Q: Here are the two sequences, the target being a DUF177 domain-containing protein from candidate bacterial phyla.
Target sequence: MFININEIKNGDKLEISFLEDKLDVDELGEMVLCRFVLTKLKTRVRIKGDVSFKLNITCARCLEVVTKQFNEKVDCIFERESPCIIKEEEIELTTTDTEKYYYAGDKVDITPLVRDTILLAIPIKPLCTPDCKGLCPYCGENLNEGDCKCKK
Starting binder: QRKRLRVFLNRKQLEIFFFFKRLFLKSMKQFIEDFSKDKGDESFKEFFKRSERESLKLLEKKIEKYFKDNPNGKKVLKFFRELYFEQ

Predicted structure:
């Protein structure tokens, strides 16, 4: 999905939808909705807003697959790269580094931003509910659906 | 103080690097929260090192899944490992 920087006016509101097949994320449900506010200073573009989507996650404790709705905030900067230079002579890594995206020419591709946002939202330890009881270690019964009668 | 590193990454590789950094930090936050509940008698240094190792394992797994056909991903992962786990 490309945005032409010559068409950006500061404070422009942009609503974009992606089909899940554009993003190559297996857990992703139907559609992704992006609501962005764009600001531009010369060739630097700031994108702020949110990305709304559904993920099909497998609970780490009971193994049930559940669909969860996410609304992730974004605030990032796209900088134009030099068309004639590919050298990065030095990267200084400090705690103050601002994370950036890059674009060539006059077109900003927002697809990497959206895909990264979704991938980062995938839970490290996914649970169907915060208080999931999991499976019985003896019979494998889902304890959220009732007590098992396993004993000794 | 801050570690300076001289590396030649193109802009696409830098985008991937910043993504890996975000994922690693998110993973560290989660492991630190989880491990602080079940820390037992571990020292803070041991606890922090275990969280780093587990976060790197998770990062490698996600990279394998979501960047497997991306040669930039493998190069950036190698650089990321050298940066955070090299003495």
């Amino acid at each position: 999905m490309f945005i032409n920087i010559n068409e950006i006016k500061n404070g422009d509101k942009l609503e974009i939808s992606f089909l899940e097949d554009k993003l190559d994320v297996d857990e992703l449900g139907e559609m992704v909705l992006c609501r962005f506010v764009l600001t531009k200073l010369k060739t630097r573009v700031r994108i702020k807003g949110d990305v709304s989507f559904k993920l099909n996650i497998t609970c780490a404790r009971c193994l049930e697959v559940v669909t969860k709705q996410f609304n992730e905030k974004v605030d990032c900067i796209f900088e134009r790269e030099s068309p004639c230079i590919i050298k990065e002579e030095e990267i200084e890594l400090t705690t103050t580094d601002t994370e950036k995206y890059y674009y060539a020419g006059d077109k900003v591709d927002i697809t990497p931003l959206v895909r990264d946002t979704i991938l980062l939202a995938i839970p490290i330890k996914p649970l169907c509910t915060p208080d999931c009881k999991g499976l019985c270690p003896y019979c494998g019964e889902n304890l959220n659906e009732g007590d098992c009668k396993c004993k000794k | 103080q801050r570690k300076r590193l001289r590396v030649f990454l193109n802009r696409k590789q830098l985008e991937i690097f910043f993504f890996f950094k975000r994922l690693f930090l998110k993973s560290m936050k989660q492991f630190i929260e989880d491990f602080s509940k079940d820390k037992g008698d571990e020292s803070f240094k041991e606890f922090f090192k275990r969280s780093e190792r587990e976060s790197l394992k998770l990062l490698e797994k996600k990279i394998e899944k979501y960047f497997k056909d991306n040669p930039n991903g493998k190069k950036v992962l190698k650089f990321f490992r050298e940066l955070y786990f090299e003495q």
Structures and binding effects here are all computed estimates, and no experiment has tested them. The first design makes two changes to the binder, R4→L + F19→Q. Could you tell me whether they tend to improve or spoil binding to the target?

A: They tend to spoil it, by a large predicted margin, so the starting binder stays the reference. R4, in the binder's first strand, packs against the target's E92 and forms a salt bridge with it. F19, in the first helix, packs on the target's D116, L119 and L120. The model finds no dependable placement for the variant, so its new contacts can't be read. A likely reason is that leucine gives up the charge facing E92 while glutamine puts a polar group among leucines. The two losses can't be separated.

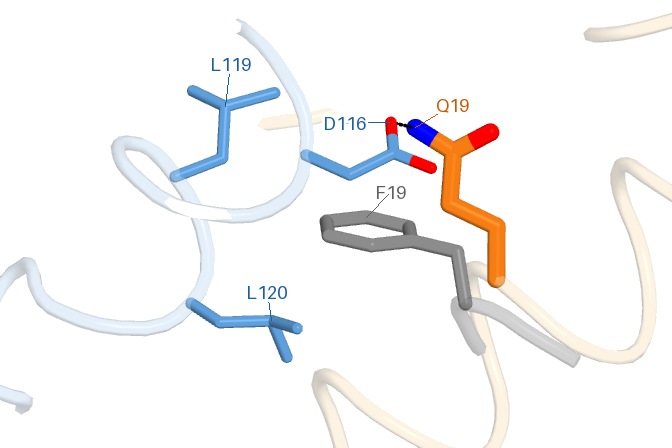
Close-up of F19→Q, with the old side chain in gray, the new one in orange and the target's D116, L119 and L120 in blue. Each close-up shows one of several predicted models, with close polar atoms joined by dashes; the description keeps to bonds found in a majority of the models.

Q: Back to the starting binder, then. Is it improved by K26→W + F67→Y?

A: It appears not; predicted binding worsens greatly, and the reference is unchanged. K26 sits in the first helix, where its side chain hydrogen-bonds to the backbone of the target's L120 and I122 and also packs on L120. F67, in a loop, only grazes the target's R115 and L119. The variant's position is too uncertain to show what W26 or Y67 would touch. Tryptophan has no charged amine to replace lysine's, which probably matters, though the share due to F67→Y is unknown.

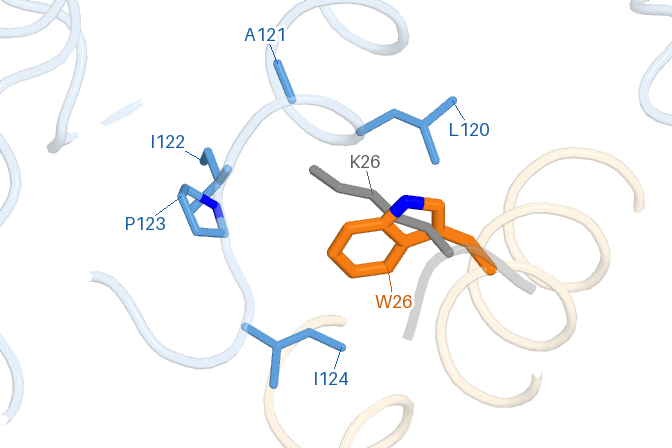
Close-up of K26→W beside the target's L120, I122 and I124.

Q: Comment on whether R11→E + L58→K favours or disfavours binding to the target.

A: It disfavours binding, strongly so in the predictions, and the reference stays put. R11, in the first helix, packs on the target's E81 and Y102. L58, in the second helix, rests on the target's I124. No trustworthy arrangement emerges for the variant. Glutamate would bring a negative charge towards the acidic E81, and lysine would put a charge beside a greasy isoleucine; either could plausibly hurt.

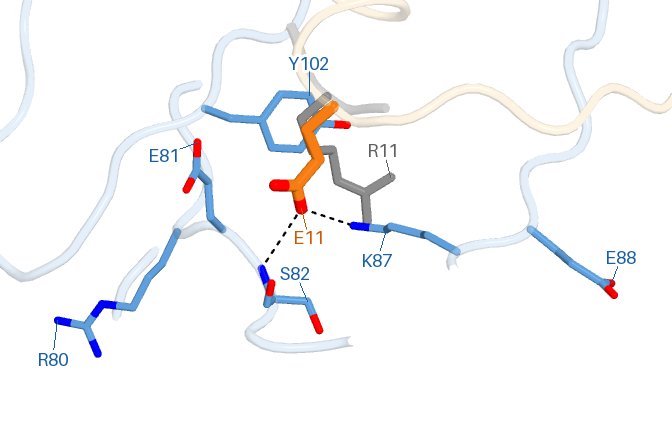
Close-up of R11→E near the target's E81, E88 and Y102.

Q: Does E15→Y + K26→T cost us anything in binding to the target?

A: Yes, much of the predicted binding is lost, and the reference carries on as before. E15, in the first helix, packs on the target's Y101, and its side chain hydrogen-bonds to the backbone of Y102. K26 makes the backbone hydrogen bonds to L120 and I122 described earlier. The model can't settle the variant on the target. Tyrosine is bulkier than glutamate and lacks its charge, while threonine is much shorter than lysine, so both original contacts are probably hard to replace.

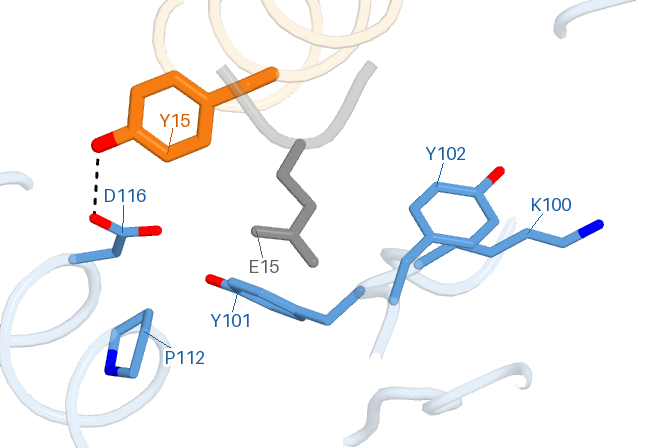
Close-up of E15→Y around the target's Y101, Y102 and P112.

Q: Would the F8→N + E15→F design bind the target less well than the reference?

A: Yes, far less well, according to the predictions, so neither change is kept. F8, in the first strand, packs on the target's E88, and E15 has the Y101 and Y102 contacts just described. Again the variant's pose is unreliable. Phenylalanine can't form the side-chain hydrogen bond that E15 makes, which may be part of the problem. Asparagine is also smaller than the aromatic ring it replaces, and the effects remain entangled.

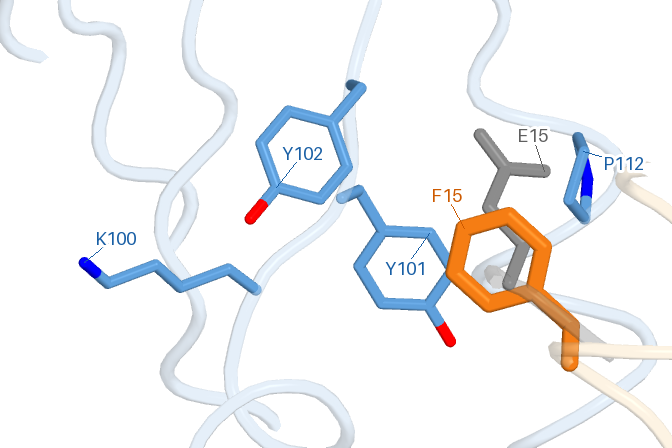
Close-up of E15→F with the target's Y101, Y102 and P112.

Q: Would you expect R6→V + L23→Y to destabilise the binder–target complex?

A: Yes, the complex is likely destabilised, and heavily; the reference is still the starting binder. R6, in the first strand, lies at the edge of the target's E90 and I91 with only slight contact. L23, in the first helix, packs on the target's L120. The variant can't be placed with confidence. Valine removes a positive charge close to acidic E90, and tyrosine brings a larger, more polar side chain to L120. These are possible causes, not separate results.

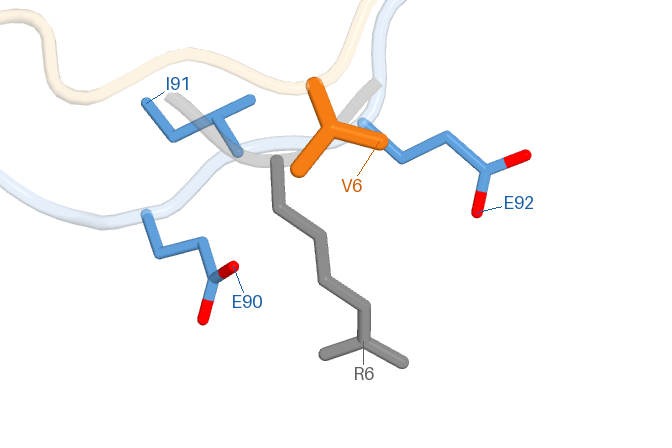
Close-up of R6→V near the target's E90, I91 and E92.

Q: What about the neighbours L9→I + N10→T: do they tend to improve or spoil binding?

A: They tend to improve it, with a large predicted gain, and both enter the reference. L9, at the end of the first strand, packs on the target's I91. I9 keeps that contact and adds backbone-to-backbone pairing with E89. N10, in the following loop, hardly meets I86, whereas T10 packs on I86, K87 and E88. Further along the strand, the binder's K3 and L5 gain backbone pairing with the target's T95 and L93, and R6 now packs on E92. Isoleucine is well suited to extended strands, which may help this pairing, but the two changes share the credit.

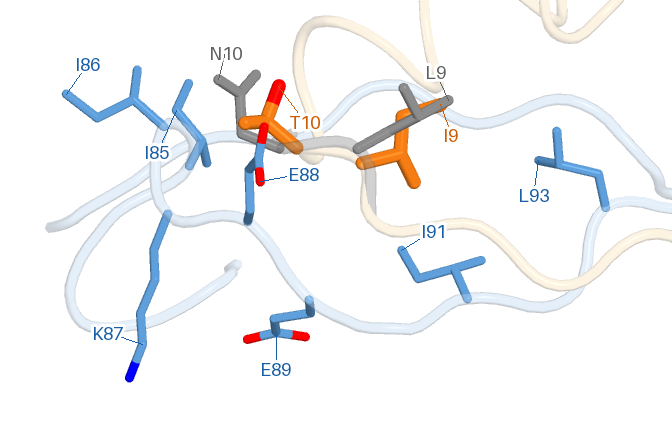
Close-up of L9→I and N10→T beside the target's I86, K87, E88, E89 and I91.

Q: With I9 and T10 in place, is the binder improved by V7→A + R22→Y?

A: It appears not; predicted binding falls sharply, and the reference keeps V7 and R22. V7, in the first strand, pairs backbone to backbone with the target's I91, and its side chain packs on L93. R22, in the first helix, packs on the target's E99 and L120. The variant has no reliable pose. Alanine offers less surface to L93, and tyrosine lacks the positive charge that suits E99, so either change could contribute.

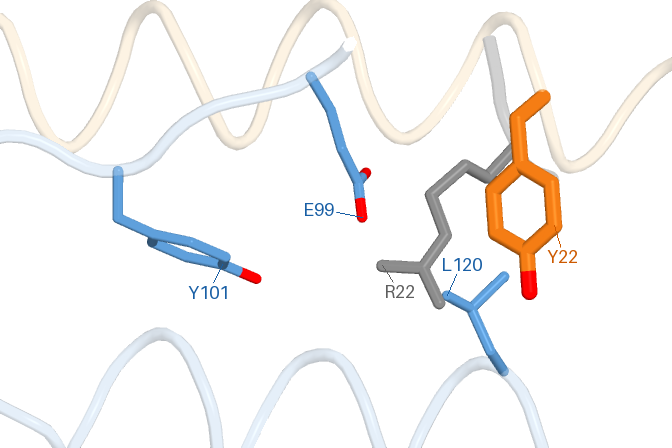
Close-up of R22→Y, the variant laid onto the earlier design's pose, with the target's E99, Y101 and L120.

Q: Comment on whether R11→M + K65→F favours or disfavours binding.

A: It disfavours binding by a wide predicted margin, and the reference is kept. In the current reference, R11 packs on the target's E81 and Y102, forms salt bridges with E81 and E89, and pairs through its backbone with I85. K65, in the second helix, packs on the target's D26 and bridges to E27. The model loses confidence in where the variant sits. Both replacements are uncharged, so the salt bridges cannot survive, a likely reason for the drop.

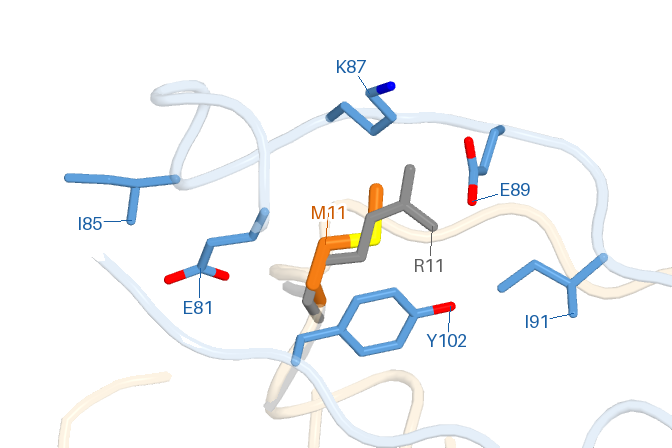
Close-up of R11→M among the target's E81, I85, E89 and Y102.

Q: Does T10→I + K12→L cost us anything in binding to the target?

A: Yes, a great deal of predicted binding is lost, so T10 and K12 remain. T10 packs on the target's I86, K87 and E88 from its loop, while K12, at the start of the first helix, packs on I85. The variant's contacts are too uncertain to interpret. Both changes replace polar side chains with greasy ones, but the old contacts don't show why that should be so costly.

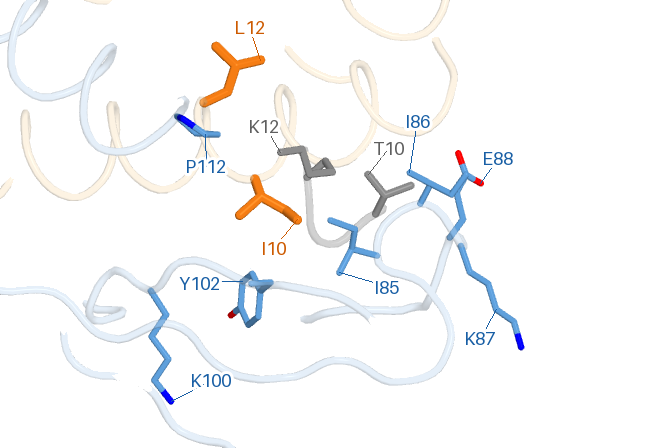
Close-up of T10→I and K12→L, the variant laid onto the earlier design's pose, near the target's I85, I86, K87 and E88.

Q: Would an E15→R + K26→I design bind the target less well than the reference?

A: Yes, much less well by prediction, and the reference doesn't move. E15 now packs on both Y101 and Y102 of the target, with its side chain still hydrogen-bonded to the Y102 backbone. K26 hydrogen-bonds to the backbone of L120 and I122 and packs on I124. No firm pose is found for the variant. Arginine reverses the charge at 15, and isoleucine can't make the hydrogen bonds of K26, so both sites plausibly suffer.

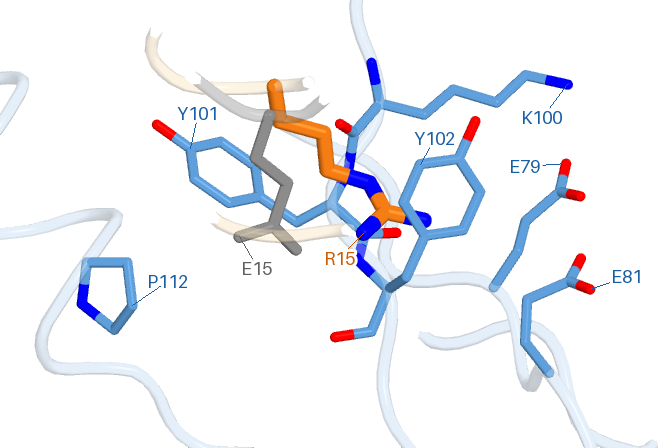
Close-up of E15→R, the variant laid onto the earlier design's pose, near the target's E81, Y101 and Y102.

Q: Would you expect R4→E + E15→L to destabilise the complex?

A: Yes, the complex is likely destabilised, again by a large amount, and the reference is retained. R4 has its salt bridge with the target's E92, and E15 its contacts with Y101 and Y102. The variant isn't placed convincingly. Glutamate at 4 would set like charges against each other at E92, and leucine at 15 can't hydrogen-bond through its side chain. Both are reasonable suspects.

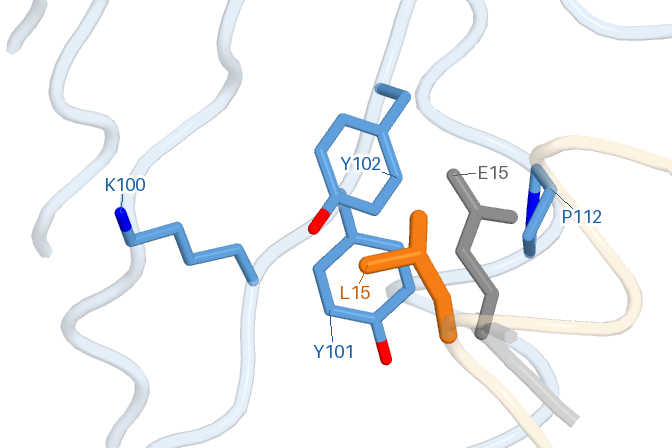
Close-up of E15→L, the variant laid onto the earlier design's pose, with the target's Y101, Y102 and P112.

Q: Next comes L5→I + Y66→F. Does this pair tend to improve or spoil binding?

A: It tends to spoil it, and the predicted loss is large; the reference keeps L5 and Y66. L5, in the first strand, pairs backbone to backbone with the target's L93. Y66, in the second helix, hydrogen-bonds to E27, packs on L119 and I122, and makes a hydrogen bond from its own backbone to R115. The variant's pose can't be trusted. Phenylalanine lacks the hydroxyl group of tyrosine, so losing the E27 bond may matter, but the part played by L5→I is unclear.

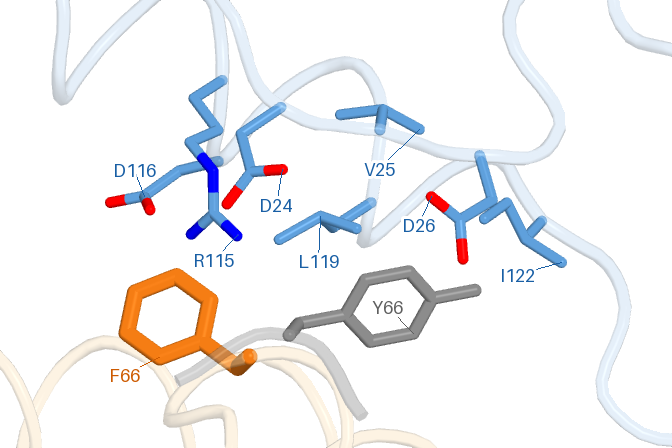
Close-up of Y66→F near the target's D26, R115, L119 and I122.

Q: Is the binder improved by R2→E + K62→R?

A: It appears so; the prediction is a plain gain, and both changes join the reference. R2, in the loop before the first strand, packs on the target's T96. E2 packs on T94 and T96 and hydrogen-bonds to T96. K62, in the second helix, barely reaches I122, while R62 packs on it and hydrogen-bonds through its side chain to the backbone of I122 and P123. Arginine's larger polar head may explain the added bonds. K26 gives up its bond to I122 in exchange, and the pair's gain can't be divided.

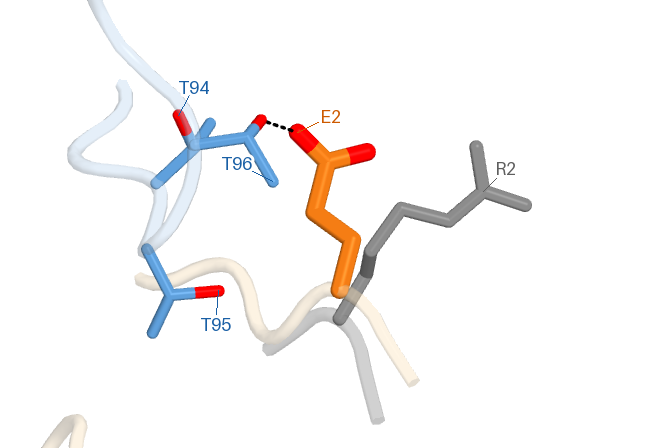
Close-up of R2→E beside the target's T94, T95 and T96.

Q: Comment on whether V7→L + K26→Y favours or disfavours binding to this newer reference.

A: It disfavours binding, with a large predicted loss, so V7 and K26 stay. This time the contacts are visible. L7 keeps the backbone pairing with the target's I91 but loses V7's packing on L93. Y26 packs on L120, yet it loses K26's side-chain bond to the L120 backbone and its contact with I124. Nearby, I9 no longer packs on I91. Leucine's greater size may disturb the strand, although F8 and L14 do pick up contacts with E88 and L93.

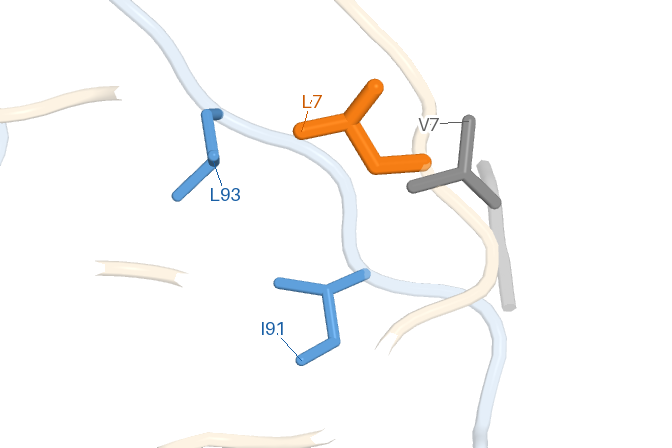
Close-up of V7→L with the target's I91 and L93.

Q: Does E2→R + L5→E cost us anything in binding?

A: Yes, predicted binding drops severely, and the reference is unchanged. E2 loses its contacts with T94 and T96, and L5 its backbone pairing with L93; neither R2 nor E5 holds a lasting contact with the target. K3 also lets go of T95, while V7 now pairs with L93 instead of I91, so the strand has shifted. An acidic residue at 5 would suit this glutamate-rich stretch of the target poorly, which may contribute.

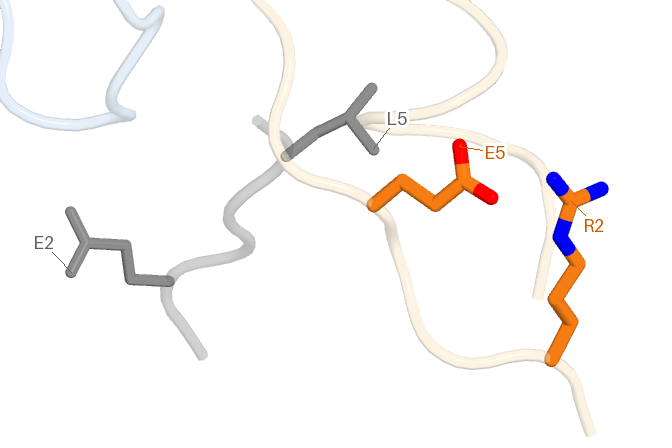
Close-up of E2→R and L5→E, the old binder laid onto the new pose, with no target residue close enough to be drawn.

Q: Would K3→L + V7→A bind the target less well than the reference?

A: Yes, less well, by a plain predicted margin, and neither change is adopted. Oddly, the contacts at both sites survive: L3 still pairs with and packs on the target's T95, and A7 still pairs with I91 and touches L93. Elsewhere, R6 stops packing on E92 and K12 loses its backbone pairing with I85. Those losses fit the decline, but the contacts don't show how the two changes cause them.

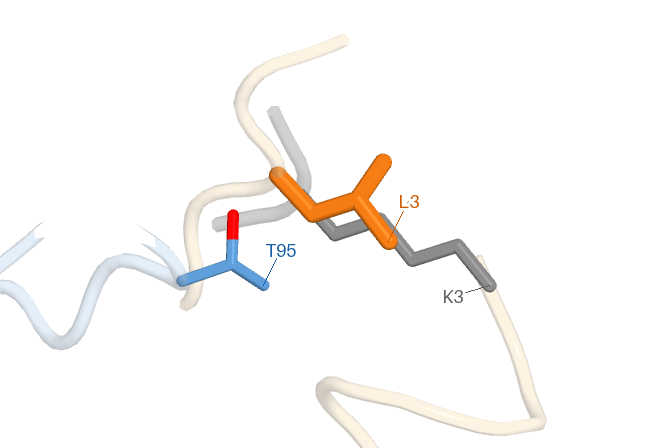
Close-up of K3→L beside the target's T95.

Q: Which design stands at the end?

A: The reference with four changes from the start, R2→E + L9→I + N10→T + K62→R, is the overall best, and its predicted binding is far better than the starting binder's.
Final binder: QEKRLRVFITRKQLEIFFFFKRLFLKSMKQFIEDFSKDKGDESFKEFFKRSERESLKLLEKRIEKYFKDNPNGKKVLKFFRELYFEQ

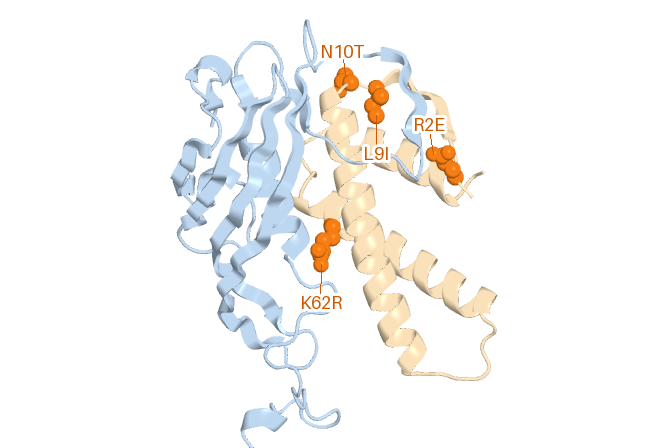
The whole final complex, with the target in pale blue, the binder in pale orange and the side chains that differ from the start as orange spheres.

Q: What does this target want from a binder?

A: The predictions favor a first strand that pairs along the target's E89–T95 stretch, with positive side chains meeting its acids. R4 faces E92, R6 faces E90, and R11 reaches E81 and E89. Replacing any of them with a greasy residue, or R4 or R11 with an acid, accompanies a large loss. Between them, V7 seems to need a medium-sized greasy side chain, since both alanine and leucine fare worse, though always alongside another change. I9 and T10 support the pairing together.

Acids have their place too. E15 suits the backbone at Y102, and tyrosine, phenylalanine, arginine and leucine all accompany large losses there. E2 suits the threonines at T94 and T96.

On the helical side, keep F19 and L23 against L120, and L58 against I124. Keep K26 for the L120 backbone, R62 for that of I122 and P123, and K65 and Y66 for E27. What to avoid is swapping these charged or hydrogen-bonding groups for greasy ones, or putting polar groups into the leucine and isoleucine patches. Because every design changes two residues at once, these are leanings for each position, not isolated proofs.